Nanobody changes at the surface of mycobacteriophage D29 Gp61

A tyrosine stood out on one strand of the target, Gp61 of mycobacteriophage D29, where its aromatic ring followed two acidic glutamates. All structures and effects on binding described here were inferred by computation, not observed in experiments.

Target sequence: MNRVAVIGNTNWQNKRKVQETLQMLKKKFGEELIVVGAGGNEGANSMVRKYALEFAIQYEEYNPSFSGYNMYSAMPESYYGKSYHFSQLHHRMKLIAERCDYMMILTNEMQLDPVLQTAWTKTKKLNKPVVILG

Starting nanobody sequence: QVQLVESGGGLVQAGGSLRLSCTASGYSGSFNVMAWYRQAPGKERELVAAIAIGGSTNYADSVKGRFTISRDNTKNTVSLQMDSLKPEDTAVYYCNAVALIDGGYVTRYFWGQGTQVTVSS

Residues are numbered sequentially along each chain, not by an antibody scheme. Every change was made in the nanobody, and each mutant was built from and compared with the current lead, initially the starting design.

1. N58→D/T107→N altered CDR2 and CDR3, the second and third binding loops. The starting design had no reliable placement on the target, so the old residues had no known partners. Computed binding stayed about level, and the changes were not kept. The mutant's placement was equally uncertain.

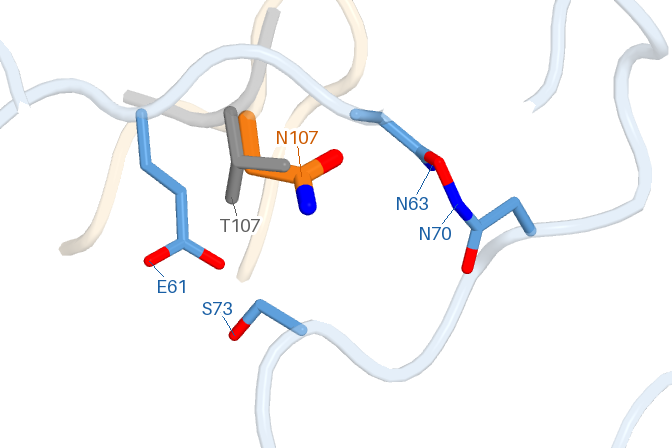
T107→N near target E61, N63, N70 and S73, with the old side chain gray, the new one orange and target residues blue. In every panel, a dashed line is a polar contact in that particular model; the description keeps to bonds found in a majority of the models.

2. A52→G/D102→E/Y105→T removed a methyl group in CDR2, and lengthened an acid and replaced a ring in CDR3, all at positions with unknown contacts. The set was predicted to be tolerated, without gain, and was left behind. No dependable arrangement of the two proteins emerged.

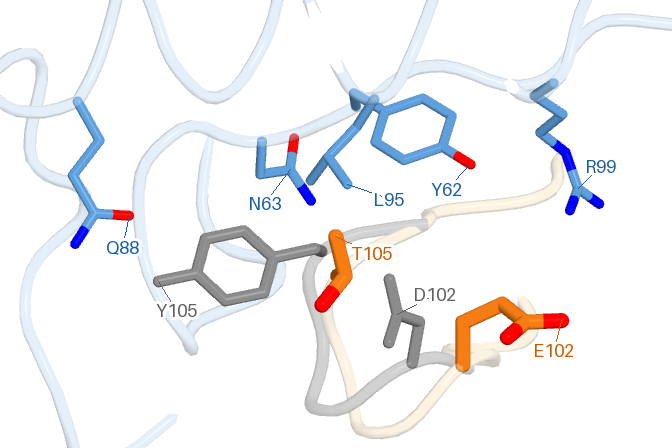
Y105→T and D102→E with target Y62, N63, Q88, L95 and R99.

3. Y105→T/R108→Y removed one CDR3 tyrosine and put another in place of a positive charge, again with no established contacts. This mutant was predicted to bind worse and was dropped. Its position on the target remained unresolved, so contacts could not explain the decline.

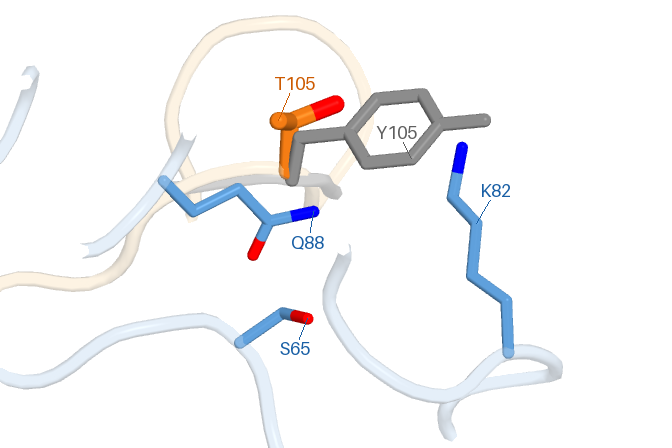
Y105→T near target S65, K82 and Q88, with the old binder laid onto the new pose.

4. A50→L/S56→Q/T107→F enlarged two CDR2 side chains and one in CDR3, none with a known partner. Computed binding hardly moved, and the starting design remained the current lead. The added bulk produced no well-defined interface.

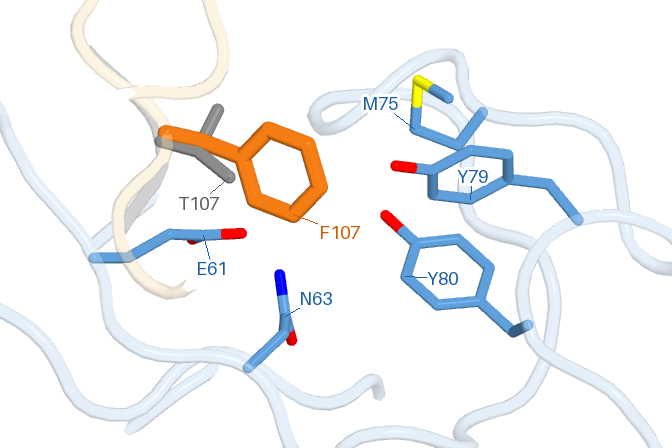
T107→F among target E61, N63, M75, Y79 and Y80.

5. V33→T/Y105→G made a CDR1 residue more polar and stripped a CDR3 side chain away. Neither old residue had assignable contacts. Computed binding went up, and the mutant became the current lead. T33 rested against target M75, while G105 formed a backbone-to-backbone hydrogen bond with target S65. Glycine's small size and flexibility may have let the loop approach that backbone, although the two changes were not tested separately.

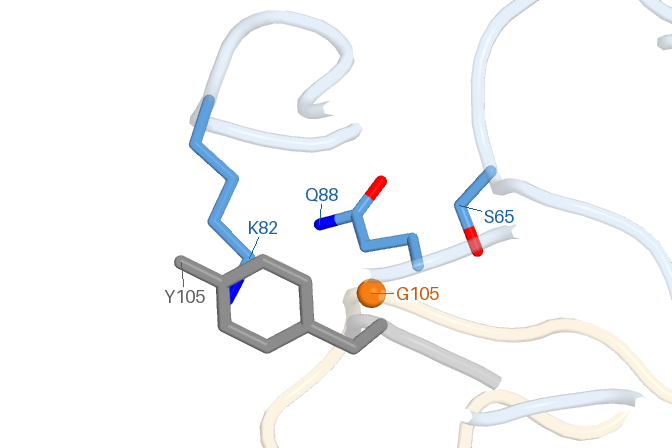
Y105→G beside target S65, K82 and Q88, with the old binder laid onto the new pose.

6. N32→V/S56→M/L100→Y changed one residue in each CDR. N32 had grazed target Y79, S56 had brushed target M75, and L100 had leaned on target Y80. The combination was predicted to be damaging and was discarded. The nanobody could no longer be placed reliably. A tyrosine at 100 may have crowded target Y80, but either of the other changes could have contributed.

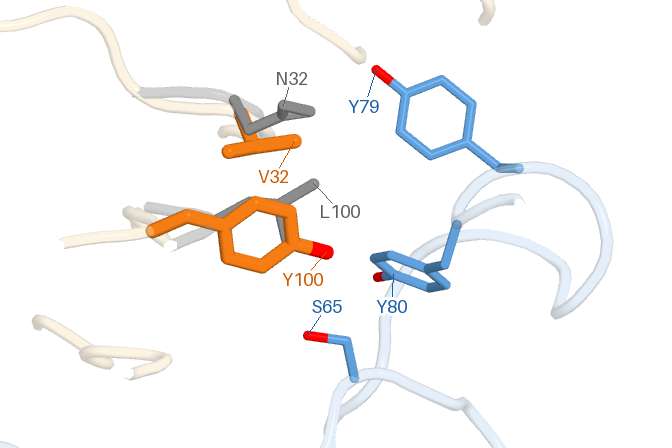
L100→Y and N32→V near target S65, Y79 and Y80, with the mutant laid onto the earlier design's pose.

7. G104→T/G105→F/Y109→R lay entirely in CDR3. Both glycines had hydrogen-bonded to target S65 through their backbones. Y109 had paired with the backbone of target E61, lain against target E61, N70 and Y72, and hydrogen-bonded to that asparagine. Computed binding went down sharply, and the current lead stood. No credible placement survived, perhaps because side chains obstructed the glycine pair or arginine suited the tyrosine's niche poorly.

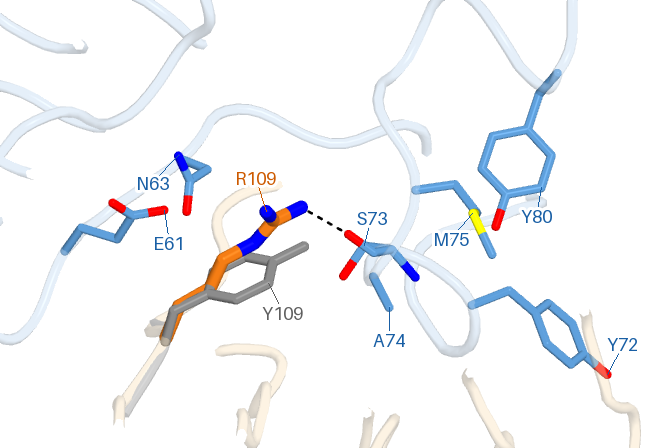
Y109→R with target E61, N63, Y72, M75 and Y80.

8. V106→G/Y109→N shrank two CDR3 residues. V106 had nestled against target Y62, R92 and L95, and Y109 against target E61, N70 and Y72. The mutant was predicted to bind worse and was set aside. Backbone bonds persisted and N109 hydrogen-bonded to target N63, but of that packing only the E61 contact remained. The nanobody shifted, and its framework residues Y37 and L47 lost target Y72 and A74, respectively. Reduced nonpolar contact was a likely cost.

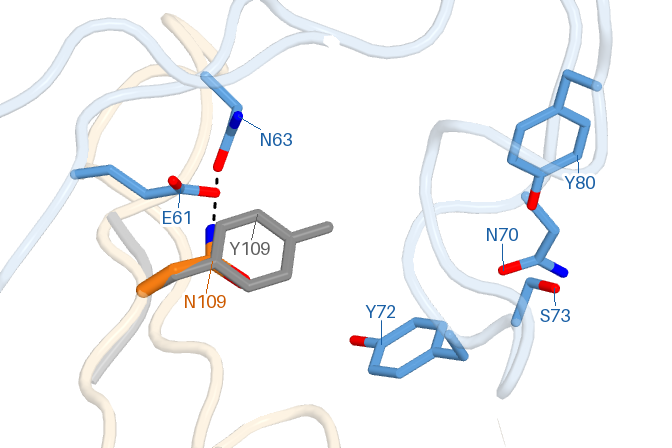
Y109→N with target E61, N63, N70 and Y72.

9. T33→V/L100→V/Y109→L restored the original CDR1 valine and trimmed two CDR3 residues. T33 had touched target M75, L100 target Y80, and Y109 target E61, N70 and Y72. Computed binding went up greatly, making this the current lead. V33 reached target M75 and Y80, V100 retained target Y80, and L109 kept only the backbone bond to target E61. Nanobody Q1, A50 and S56 gained contacts with target I34, M75 and Y79, respectively, though G104 and T107 lost hydrogen bonds. Compact nonpolar side chains may together have seated the nanobody better.

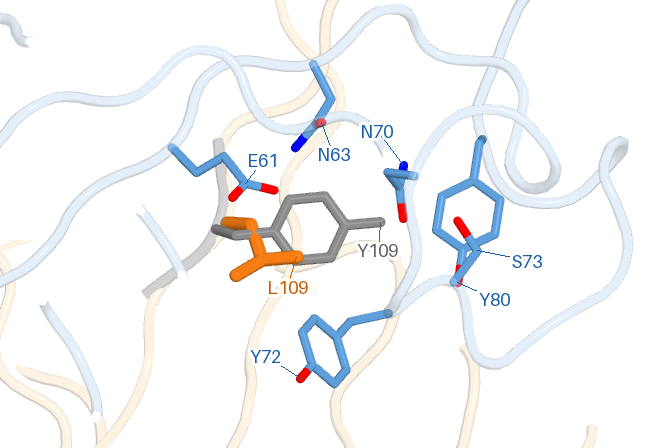
Y109→L among target E61, N63, N70 and Y72.

10. A35→V/D102→G/G105→V affected CDR1 and CDR3. A35 had just reached target A74, D102 had hydrogen-bonded to target H91, and G105 had paired with target S65. The set was predicted to be severely damaging and was not retained. V35 pressed against target A74, V105 kept its backbone bond and met target Q88, and nanobody E44 gained a salt bridge to target K50. However, G102 had no lasting partner and Q1 left target I34. Those losses, or strain from a branched residue at 105, may have outweighed the gains.

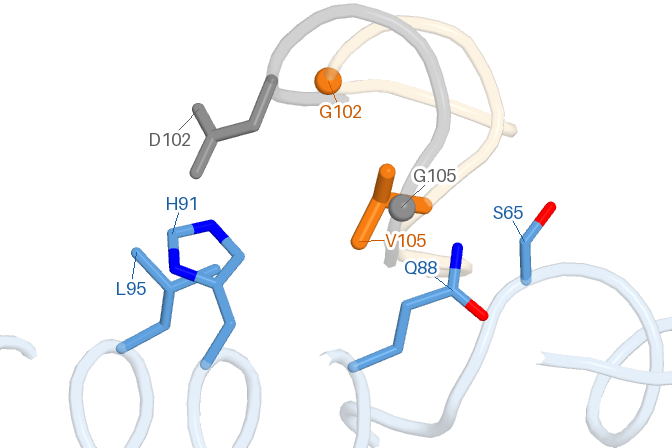
G105→V and D102→G with target S65, Q88, H91 and L95.

11. A35→S/A52→M/L109→T spanned all three CDRs. A35 had skimmed target A74, A52 had sat against target Y79, and L109 had bonded to the backbone of target E61. The mutant was predicted to bind far worse and was abandoned. With no trustworthy placement, crowding at 52 and reduced nonpolar surface at 109 remained only possibilities.

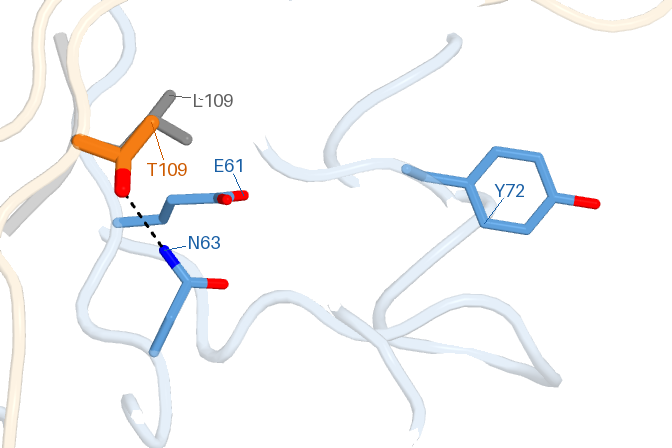
L109→T beside target E61, N63 and Y72.

12. S28→T/G104→L/R108→H involved CDR1 and CDR3. S28 had lacked a steady partner, and G104 had only grazed target S65, G81 and K82. R108 had formed a salt bridge with target E60 and engaged target Y62, but lay near the positive target R99. The set was predicted to be advantageous and gave the current lead. H108 hydrogen-bonded to target E60 and Y62 and fitted against both and R99. L104 met target H91, while T28 stayed free. Nanobody N32 and V33 gained target Y79 and G103 gained target K82, as A50 and S56 lost contacts. Relief of repulsion by a mostly neutral histidine and the new leucine packing were both plausible causes.

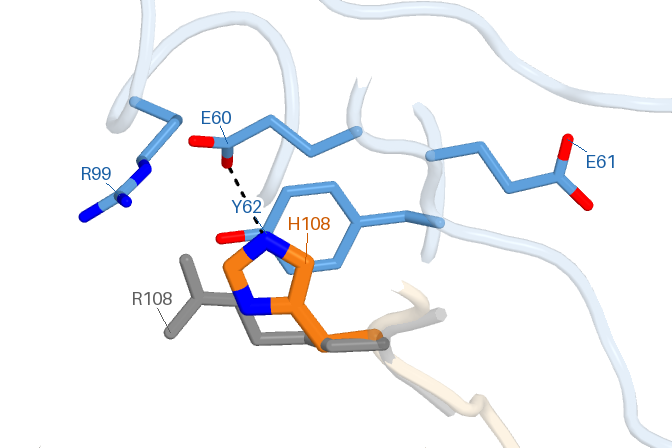
R108→H with target E60, E61, Y62 and R99.

13. H108→R/L109→F changed CDR3 neighbors that had contacted target E60, Y62 and R99, and target E61, respectively. Computed binding went down steeply, so neither change was kept. R108 regained the salt bridge and the like-charge encounter with target R99, and F109 reached target N70. Nanobody N32 and V33 lost contacts with target Y79, and G105 lost its backbone bond. Repulsion, the larger ring or both may have unsettled the loop.

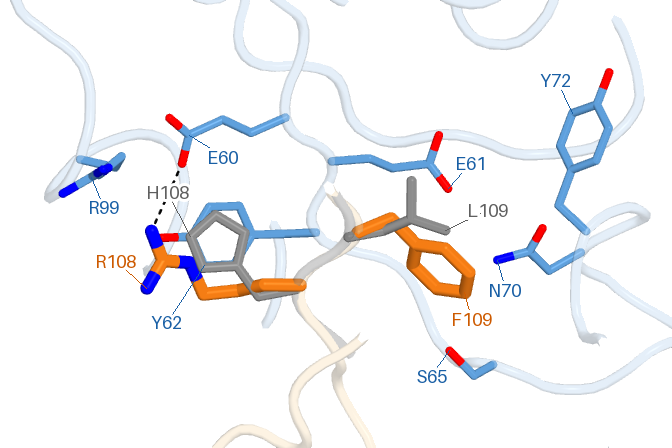
H108→R and L109→F with target E60, E61, Y62, N70 and R99.

14. S56→R/G105→R placed arginines where CDR2 had lightly touched target M75 and CDR3 had paired with target S65. The pair was predicted to be highly damaging and was rejected. R56 scarcely reached target Y72, and R105 bonded to target S65 through its backbone alone. Nanobody N58 gained target M75, but N32, R45 and V100 lost contacts with target Y79, Y72 and Y80, respectively. Accommodating the long side chains may have loosened the hold on these tyrosines.

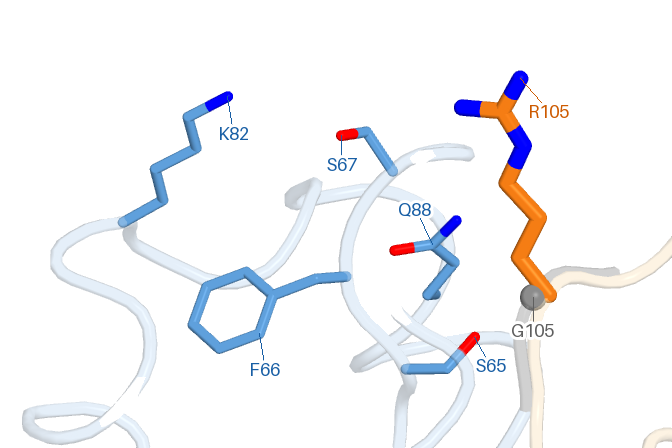
G105→R near target S65, F66, S67, K82 and Q88.

15. G105→Y/H108→R/L109→Y returned three CDR3 positions to their starting residues. G105 and L109 had paired with target S65 and E61, and H108 had contacted target E60, Y62 and R99. The mutant was predicted to bind much worse, leaving the current lead in place. Y105 met target Q88, Y109 met target N70 and Y72, and further contacts formed elsewhere. Yet R108 approached target R99 without a salt bridge, and nanobody N32, V100 and I101 lost contacts with target Y79, Y80 and L95. Local gains seemingly came at the expense of overall fit.

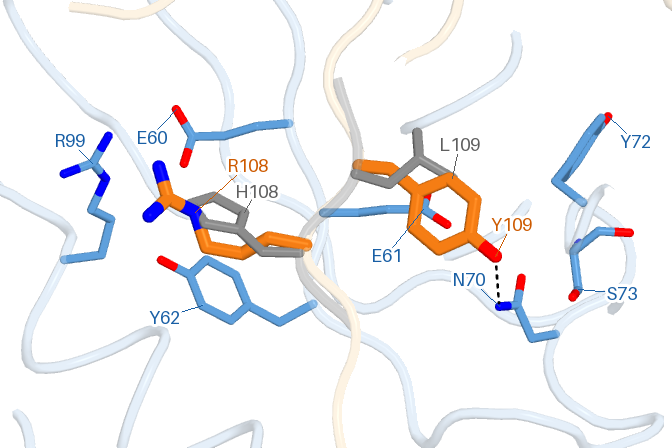
L109→Y and H108→R with target E60, E61, Y62, N70, Y72 and R99.

16. V106→W/T107→I/F110→L also fell in CDR3. V106 had been tucked among target Y62, N63, Q88, R92 and L95. T107 had hydrogen-bonded to the backbone of target N63 and touched target S65 and Y80, while F110 had rested on target E60. Computed binding went far down, and the mutant was dropped. Its placement was uncertain. Tryptophan may have overfilled the valine's niche, and isoleucine lacked threonine's hydrogen-bonding hydroxyl.

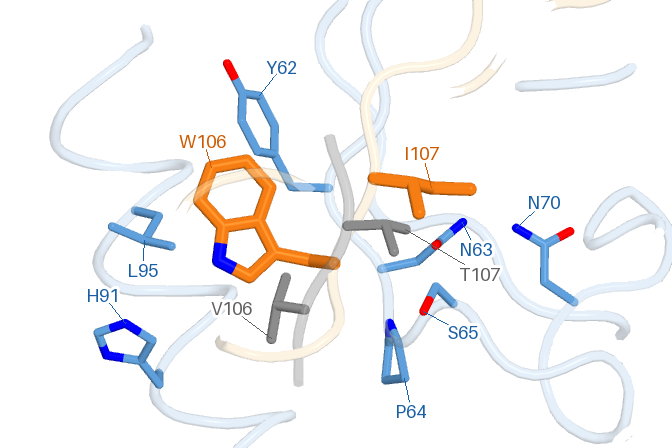
T107→I and V106→W with target Y62, N63, S65, H91 and L95.

17. A52→L/G105→L/L109→N replaced a CDR2 residue lying against target Y79 and the CDR3 backbone partners of target S65 and E61. The changes were predicted to be strongly damaging and were not adopted. Both backbone bonds held, but the nanobody shifted. L52 met target M71, V33 lost target M75 and Y79, N32 lost its hydrogen bond, and framework R45 neared the like-charged target R49. Added bulk at 52 or 105 may have forced the move.

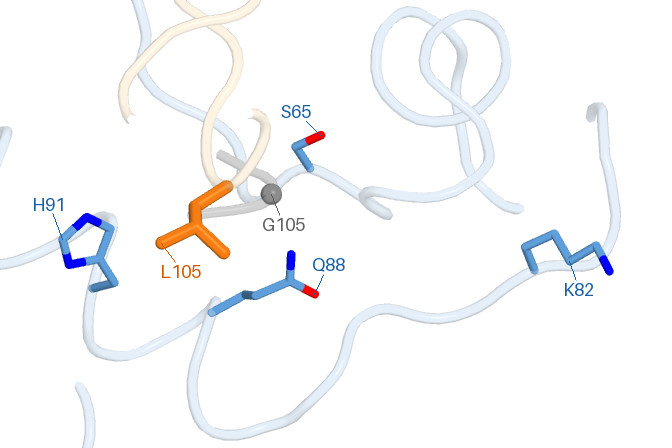
G105→L beside target S65, K82, Q88 and H91.

The best design overall was mutant 12, which carried S28→T/L100→V/G104→L/Y105→G/R108→H/Y109→L relative to the start. It was predicted to bind far better than the starting nanobody, through a confidently modelled interface.

Final nanobody sequence: QVQLVESGGGLVQAGGSLRLSCTASGYTGSFNVMAWYRQAPGKERELVAAIAIGGSTNYADSVKGRFTISRDNTKNTVSLQMDSLKPEDTAVYYCNAVAVIDGLGVTHLFWGQGTQVTVSS

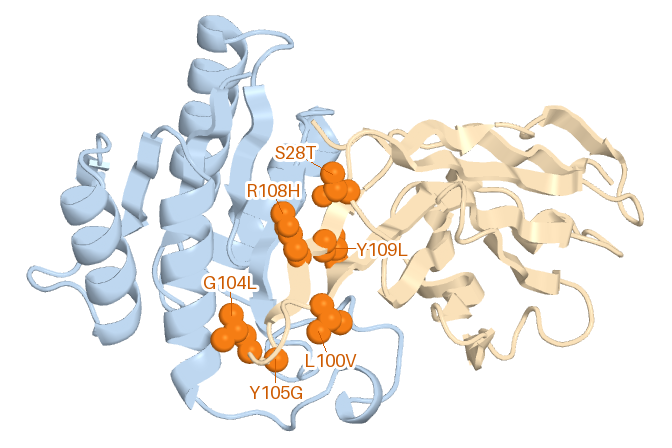
The whole final complex, with the target pale blue, the binder pale orange and side chains that differ from the start as orange spheres.

The predictions favored a CDR3 running alongside the target strand and its adjoining loop, with nanobody positions 105, 107 and 109 pairing with the backbones of target S65, N63 and E61. The preferred side chains were modest: glycine at 105, valine at 106 against target Y62 and L95, a hydrogen-bonding threonine at 107, histidine at 108 between target E60 and R99, and leucine at 109. Around them, compact nonpolar V33, A52 and V100 covered target M75, Y79 and Y80, L104 met target H91, and framework Y37, R45 and W111 gathered around target Y72.

Because changes always came in groups, each preference remained an inference. The predictions favored avoiding bulk at 52, 105 and 106, positive charge near target R99, and aromatic or polar replacements for L109. They also favored preserving the existing contacts with the target's tyrosines over adding new ones at their expense.